# Fitting a minibinder to sperm flagellar protein 1

This site on sperm flagellar protein 1 poses a mixed chemical problem: hydrophobic and aromatic side chains lie among acidic helix residues and a lysine-bearing loop. A binder has to cover the greasy patches without stranding the charges beside them.

Target sequence: MANRELDEESLQELYGWVDAIPLSRPKKNITRDFSDGVLAAEVVKFYFPKMVEMHNYVPANSTQQKLSNWGHLNRKVLNKLNFSIPEDMIRKIVQCTPGMVELVLLPLRQKIEEKQKQSKVSLHRCVPQFPRFQNRPARPSQRVGGG

Starting binder, 74 residues: SDAEYERFLAEMDPEDLAKKRAIERELGVDSPAFRRYFFRQQEPAYRRYIMTGDHPEIQRKVLRRAYRRYLAEQ

Folding the sequences together gives this model.
């Protein structure tokens, strides 16, 4: 319940946001793609290039290196965004537990947006506008079944 | 659109596709025609995330809703 309270609208917005960010690896499965922490570092680097030194993040298949990448990101980068990830959540992300990385990326997006407003740095509008998701109908009036 | 769907499937990880297929079978919505309909209904940015079979509770909700719509259009 607690870690699974991702609502559909928030996820659709998140996935559109992630899809629009240029990343070094193909975006095939968010759980696996982000499990080593490197793409998360790239997300922050895209918005705040001086906050992230990419040489600190090694693309990895081993659990030990994945934990190292996430731990470094957590302490050196996310801390500066007033954000941190519990260690047990990092382990679940590294183990590719579905849903876990989204629970990090959602607040990460919010912290990035907050920092952009504070700095008055121009929004880097090279990220396209998110398309509207069409799998949720508008409900201007009553309908049958409550669907 | 069919060519786009077939290209998307060819690029999917086999494990992701198998998870998606298992959910479709569970719900009884595993016809080829519905699968193409469902794909077309999704925004392109969302497809690579919703078609993986991850988030089964969300998948069931979205598939049931889309299937009701699909049947209404037949």
């Amino acid at each position: 319940m607690a870690n699974r309270e991702l609502d559909e609208e928030s996820l659709q917005e998140l996935y559109g946001w992630v899809d629009a960010i240029p990343l070094s690896r193909p975006k095939k499965n968010i759980t696996r793609d982000f499990s080593d922490g490197v793409l998360a570092a790239e997300v922050v680097k895209f918005y705040f290039p001086k906050m992230v030194e990419m040489h600190n993040y090694v693309p990895a298949n081993s659990t030990q290196q994945k934990l190292s990448n996430w731990g470094h990101l957590n302490r050196k980068v996310l801390n500066k965004l007033n954000f941190s990830i519990p260690e047990d959540m990092i382990r679940k992300i590294v183990q590719c537990t579905p849903g876990m990385v989204e629970l990090v990326l959602l607040p990460l997006r919010q912290k990035i947006e907050e920092k952009q407003k504070q700095s008055k740095v121009s929004l880097h509008r090279c990220v396209p506008q998110f398309p509207r998701f069409q799998n949720r109908p508008a409900r201007p009036s009553q309908r049958v079944g409550g669907g | 659109s069919d060519a786009e769907y077939e290209r998307f499937l060819a690029e999917m990880d086999p494990e992701d596709l198998a998870k998606k297929r298992a959910i479709e079978r569970e719900l009884g919505v595993d016809s080829p025609a519905f699968r193409r309909y469902f794909f077309r209904q999704q925004e392109p940015a969302y497809r690579r995330y919703i078609m993986t079979g991850d988030h089964p509770e969300i998948q069931r909700k979205v598939l049931r809703r889309a299937y009701r719509r699909y049947l209404a259009e037949q």

Every structure here is computed, and so is every verdict on whether binding rises, falls or holds; nothing is measured. Each candidate is compared with the parent sequence, the best design so far, and all swaps are in the binder.

## 1. Y49R/R68Q

Binder Tyr49, on helix 4, rests against target Tyr15 and Ile30, while Arg68 grazes target Gly147. Where does this candidate stand relative to the parent sequence?

Prediction: Behind it. No reliable binding arrangement emerges. Lost aromatic packing may contribute, but the swaps are not separated.

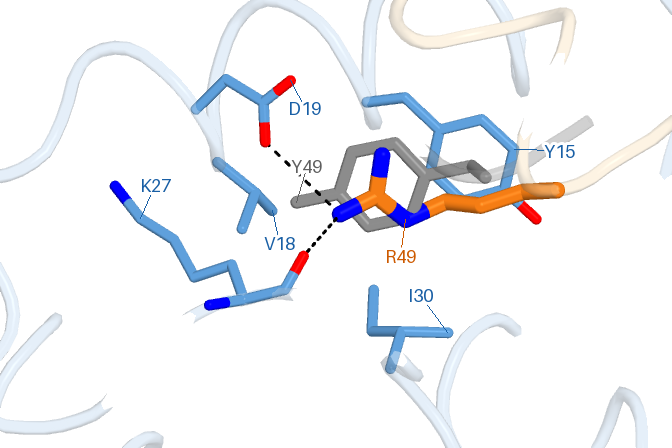
Y49R near target Tyr15, Asp19 and Ile30, with the old side chain gray, the new one orange and target residues blue. The close-ups each come from a single predicted structure, whose polar contacts are dashed; the description keeps to bonds found in a majority of the models.

## 2. D13P/I58R

Binder Asp13 forms a salt bridge with target Arg32, and Ile58 lies against target Glu8 and Leu11. Does D13P/I58R weaken binding?

Prediction: Yes. The candidate cannot be placed with confidence. Removing a charge pair or putting charge beside a leucine could each be costly.

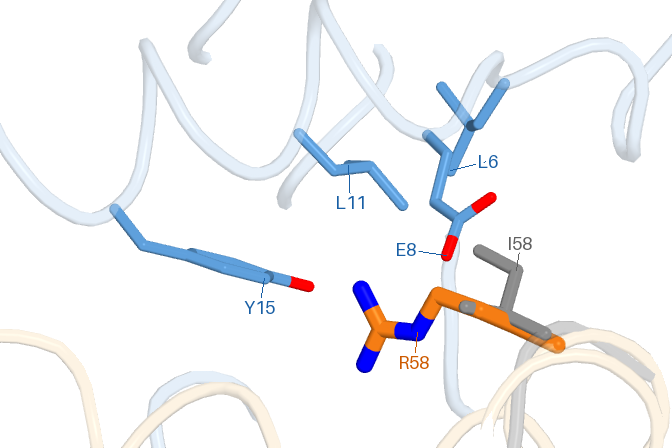
I58R overlaid on the parent pose, near target Glu8 and Leu11.

## 3. D16S/Y46Q

Binder Asp16 hydrogen-bonds to target Asn29 and pairs with Arg32; Tyr46 leans on target Gln12 and Tyr15. Is this candidate a downgrade?

Prediction: Yes, a downgrade. Its placement is uncertain, perhaps because a charge and a ring go together.

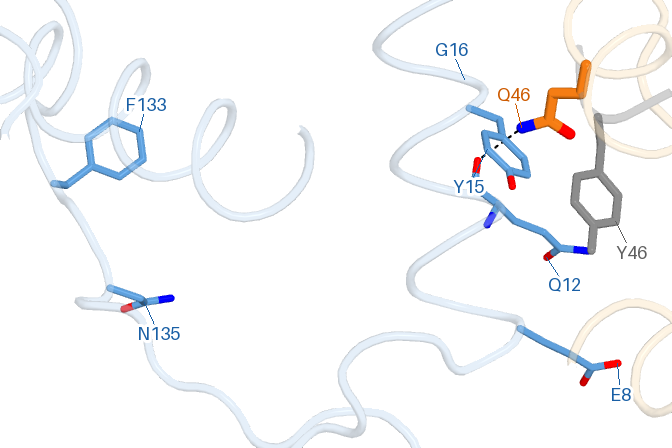
Y46Q near target Gln12 and Tyr15.

## 4. D54Q

The binder's loop residue Asp54 hydrogen-bonds to target Asn29. Does D54Q help or harm binding?

Prediction: Neither, really, and the parent sequence stays. The charge may be dispensable, though the model is too uncertain to show what glutamine does.

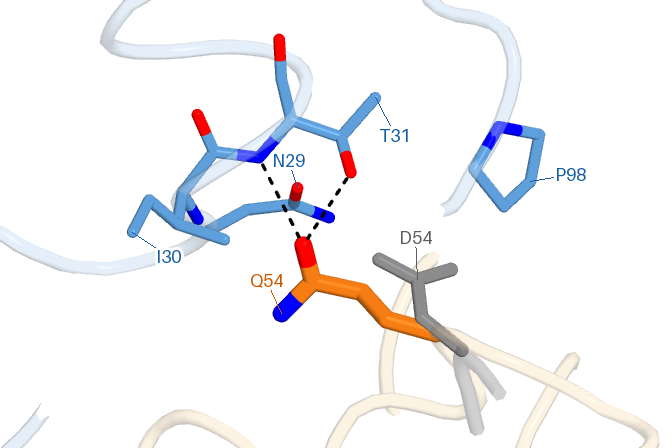
D54Q near target Asn29, Thr31 and Pro98.

## 5. Y46F/Y49R

Both binder tyrosines contact target Tyr15, with Tyr46 also meeting Gln12 and Tyr49 meeting Ile30. Is this pair a help, a hindrance or neither?

Prediction: A help, and both swaps are carried forward. Phe46 now also reaches target Glu8 and Leu11. Arg49 keeps Tyr15 and forms a salt bridge with target Asp19. Binder Asp54 gains a hydrogen bond to target Thr31, while Arg48 lets go of target Lys27. Since Y49R also appears in a losing candidate, the gain may come from Phe46 fitting better without a hydroxyl, but neither swap is tested alone.

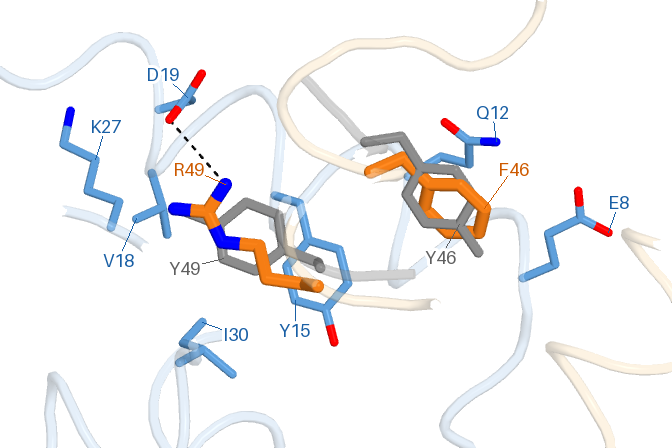
Y46F/Y49R near target Glu8, Gln12, Tyr15 and Asp19.

## 6. H55L

Binder His55, in a loop, touches target Leu11 and hydrogen-bonds to Tyr15 and Glu102. After H55L, is binding more or less avid?

Prediction: Much less avid, it seems. No dependable pose is found. Leucine cannot make those hydrogen bonds, which probably anchor the loop.

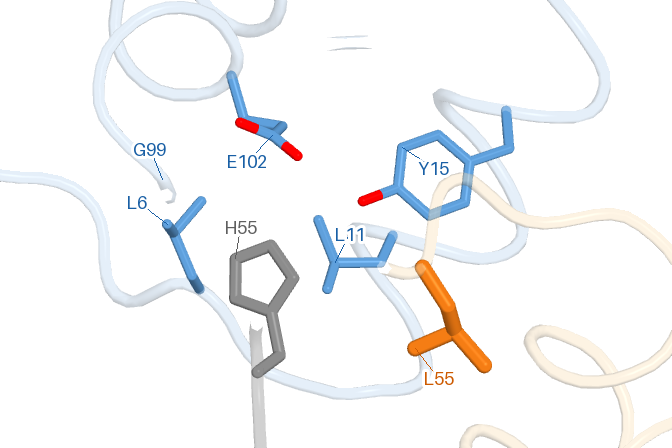
H55L overlaid on the parent pose, near target Tyr15 and Glu102.

## 7. D54S/K61A/R65F

Binder Asp54 bonds to target Thr31 and touches Pro98, Lys61 has no lasting partner, and Arg65 pairs with target Glu8. Where does this candidate stand?

Prediction: Far behind the parent sequence. Its position on the target is unresolved. Phenylalanine cannot balance Glu8's charge, which is one possible cause among the swaps.

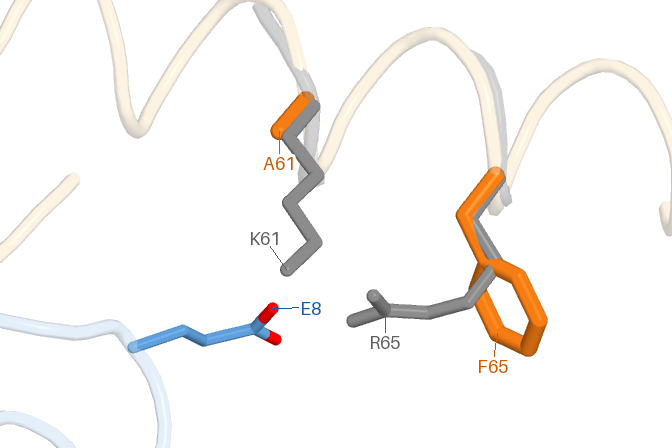
R65F and K61A overlaid on the parent pose, near target Glu8.

## 8. Q41N

Binder Gln41, on helix 3, makes no persistent contact with the target. Does shortening it weaken binding?

Prediction: No, it strengthens binding, and Q41N is kept. Asn41 has no steady partner either, so the contacts do not explain the gain.

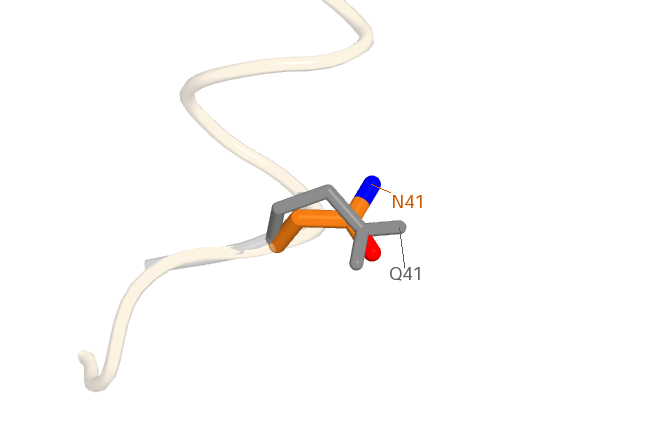
Q41N with the old binder overlaid on the new pose, and no target residue close enough to draw.

## 9. E11Y/H55F

Binder Glu11, on helix 1, brushes target Lys28; His55 touches target Leu11 and bonds to Tyr15 and Glu102. Should this candidate count as a downgrade?

Prediction: Yes, a downgrade. Tyr11 settles against Lys28, and Phe55 contacts target Leu11, Gly99 and Glu102 without hydrogen bonding. Together with H55L, this suggests that hydrophobic bulk cannot replace histidine's polar bonds.

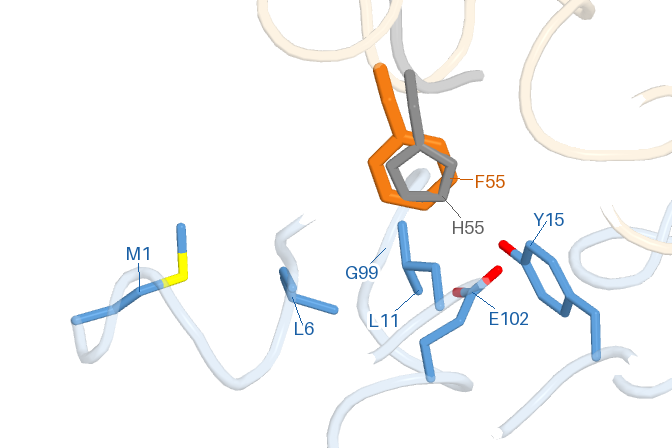
H55F near target Leu11, Tyr15, Gly99 and Glu102.

## 10. F46Y/I50L

Binder Phe46 nestles among target Glu8, Leu11, Gln12 and Tyr15, while Ile50 just reaches Leu11. Does this pair help or harm?

Prediction: It harms binding greatly, leaving no trustworthy pose. The result fits a preference for phenylalanine at 46, although I50L may share the blame.

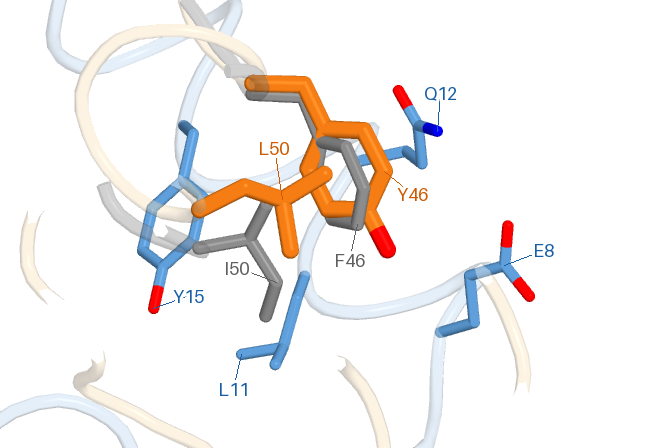
F46Y/I50L overlaid on the parent pose, near target Leu11, Gln12 and Tyr15.

## 11. T52R/P56G/Y70F

Binder Thr52 skims target Lys28 and Asn29; Pro56 and Tyr70, on helix 5, have no stable target contact. What is the verdict on these swaps?

Prediction: A large hindrance. The model settles on no clear placement. Arginine may sit poorly near the target's lysines, and glycine may loosen the helix.

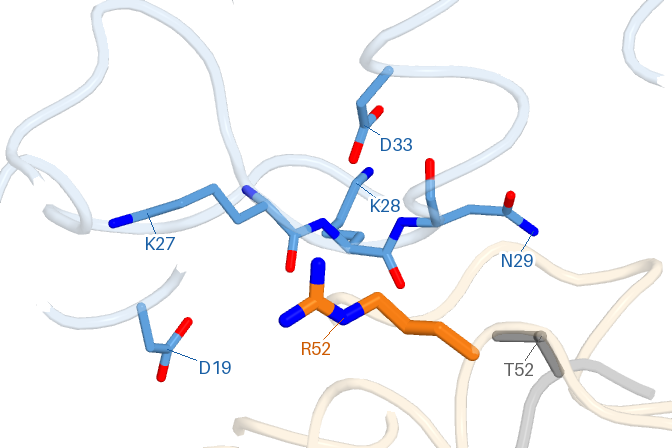
T52R overlaid on the parent pose, near target Lys27, Lys28 and Asn29.

## 12. I50F

Binder Ile50, on helix 4, makes only marginal contact with target Leu11. Does a ring here make binding more or less avid?

Prediction: Less avid, it seems. Phe50 does press against target Leu11 and Tyr15, but binder Arg49 ends up near the like charge of target Lys27. The bulk may shift the helix, so that added contact gives a poorer fit.

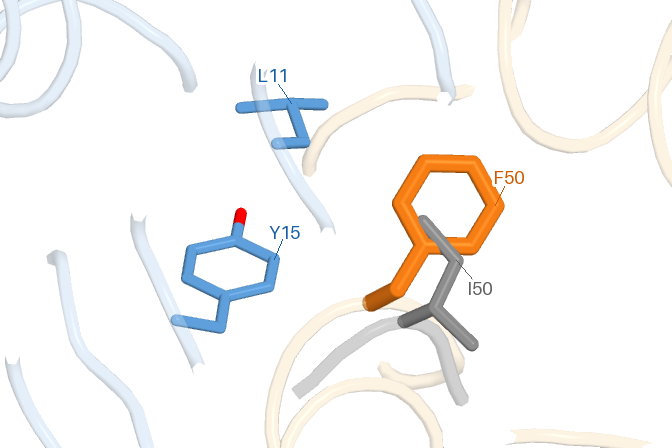
I50F near target Leu11 and Tyr15.

## 13. E11Y/E43Q/R49Y

Binder Glu11 and Glu43 lightly touch target Lys28 and Gln12, respectively. Arg49 contacts target Tyr15 and pairs with Asp19. Where does this candidate stand?

Prediction: Far ahead of the parent sequence, and all three swaps are carried forward. Tyr11 lies along target Lys27 and Lys28 and hydrogen-bonds to the Lys27 backbone. Tyr49 spans target Tyr15 and the stretch from Lys27 to Ile30, and binder Arg48 regains Lys27. Gln43 still only grazes Gln12. Rings suit the long hydrocarbon stems of lysines, so the tyrosines plausibly grip this loop together, though no swap is isolated.

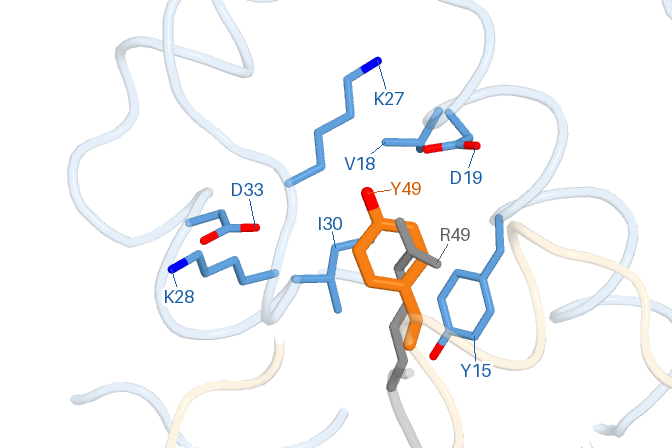
R49Y near target Tyr15, Lys27, Lys28 and Ile30.

## 14. Q43T/Y49L

Binder Gln43 brushes target Gln12, and Tyr49 links target Tyr15 with the Lys27 loop. Does this pair weaken binding?

Prediction: Yes, severely. Thr43 has no steady contact, and Leu49 meets target Leu11 and Tyr15 but abandons the loop. Binder Tyr11 loses its packing against target Lys27, as does Phe46 against Leu11 and Tyr15. Leucine is probably too short to span the site.

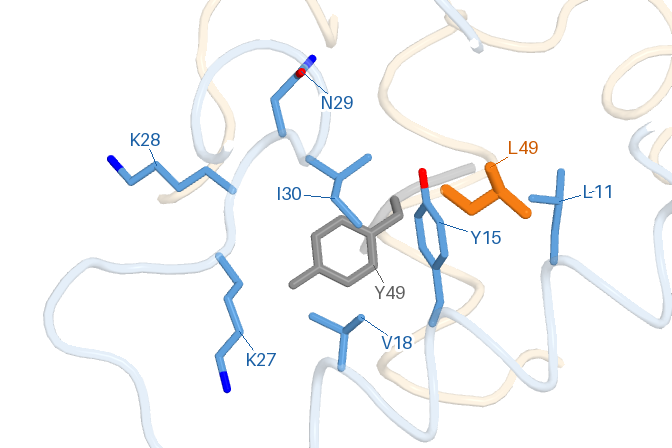
Y49L near target Leu11, Tyr15, Lys27 and Ile30.

## 15. Y11F/D13I

Binder Tyr11 lies on target Lys27 and Lys28 and bonds to the Lys27 backbone; Asp13 pairs with target Lys28 and Arg32. Is this candidate a downgrade?

Prediction: Yes, a large one. Phe11 still covers both lysines and Ile13 touches Lys28, but the hydrogen bond and salt bridges vanish. Packing alone appears insufficient here, though either swap could dominate.

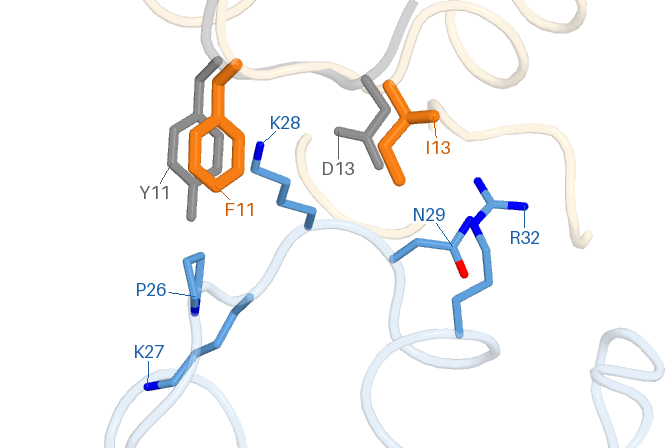
Y11F/D13I near target Lys27, Lys28 and Arg32.

## 16. E15D/T52F/R65M

Binder Glu15 grazes target Arg32, Thr52 skims target Lys28 and Asn29, and Arg65 pairs with target Glu8. Do these swaps help or harm?

Prediction: They harm binding greatly. Asp15 and Met65 have no lasting partners, and Phe52 only brushes Asn29. Binder Asp13 loses target Lys28, and Asp16 its bond to Asn29. These polar losses, along with the Glu8 salt bridge, likely outweigh new packing by binder Tyr49 and Ile50.

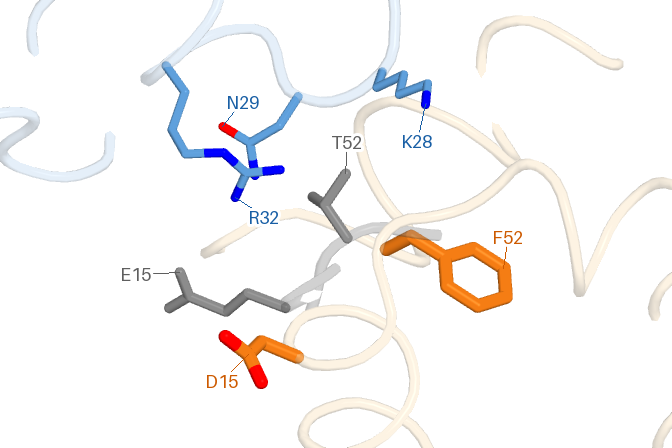
T52F and E15D near target Lys28, Asn29 and Arg32.

## 17. Q43G/I50F/H55L

Binder Gln43 lightly touches target Gln12, as Ile50 does Leu11 and Tyr15; His55 bonds to target Tyr15 and Glu102. Is this set a help, a hindrance or neither?

Prediction: A large hindrance. None of the new residues holds a steady contact, and binder Tyr11 slips off target Lys27. This agrees with the separate losses from I50F and H55L, and leaves the effect of Q43G unknown.

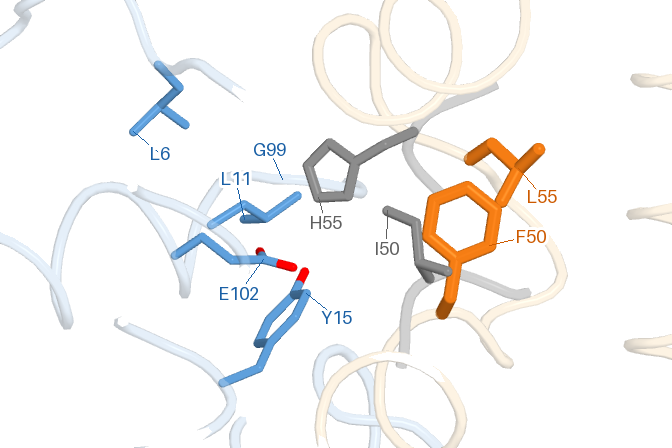
H55L and I50F near target Leu11, Tyr15 and Glu102.

## 18. T52R

Binder Thr52 sits in a loop at the edge of target Lys28 and Asn29. After T52R alone, is binding more or less avid?

Prediction: Less avid, it seems. Arg52 hydrogen-bonds to the Lys28 backbone, while binder Tyr49 gains a bond to target Asp19 but loses Lys28. Disturbed ring packing, or positive charge beside the lysines, may cancel the benefit.

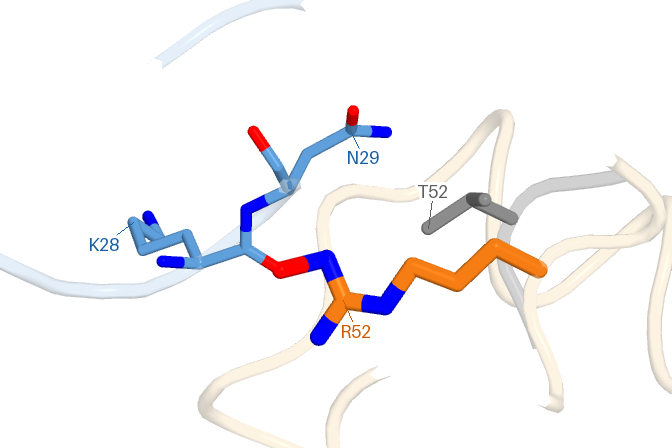
T52R near target Lys28 and Asn29.

## What this target wants

The best design is candidate 13, predicted to bind far better than the start and with a confidently modelled interface. Its net swaps are E11Y/Q41N/E43Q/Y46F, with Tyr49 restored.

Final sequence: SDAEYERFLAYMDPEDLAKKRAIERELGVDSPAFRRYFFRNQQPAFRRYIMTGDHPEIQRKVLRRAYRRYLAEQ

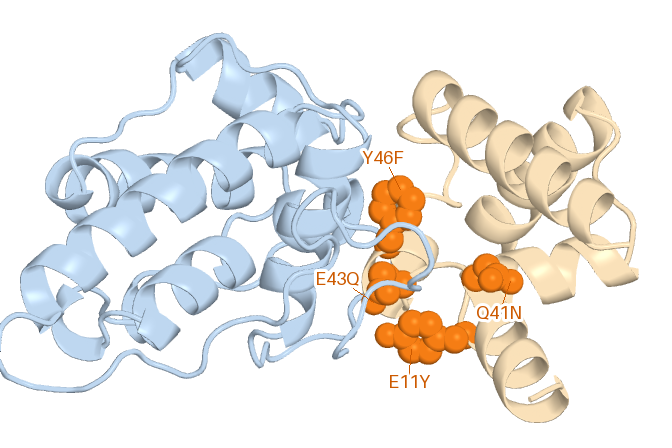
The final complex, with the target pale blue, the binder pale orange and side chains that differ from the start as orange spheres.

The predictions favor an aromatic center: binder Phe46 against target Leu11 and Tyr15, Tyr49 reaching from Tyr15 to the lysine loop, and Tyr11 lying on that loop and bonding to its backbone. These preferences rest on combined swaps. The clearest single-swap evidence supports binder His55, which hydrogen-bonds to target Tyr15 and Glu102.

Around that center, the favored design matches charges. Binder Asp13 and Asp16 face target Arg32, with Asp13 also reaching Lys28, while binder Arg48 and Arg65 meet target Asp19 and Glu8. Asn41 is favored for reasons the contacts do not reveal.

The predictions argue against trading these polar partners for hydrophobic side chains, shrinking position 49 to leucine, enlarging position 50 to phenylalanine, or placing arginine at 52 beside the target's lysines.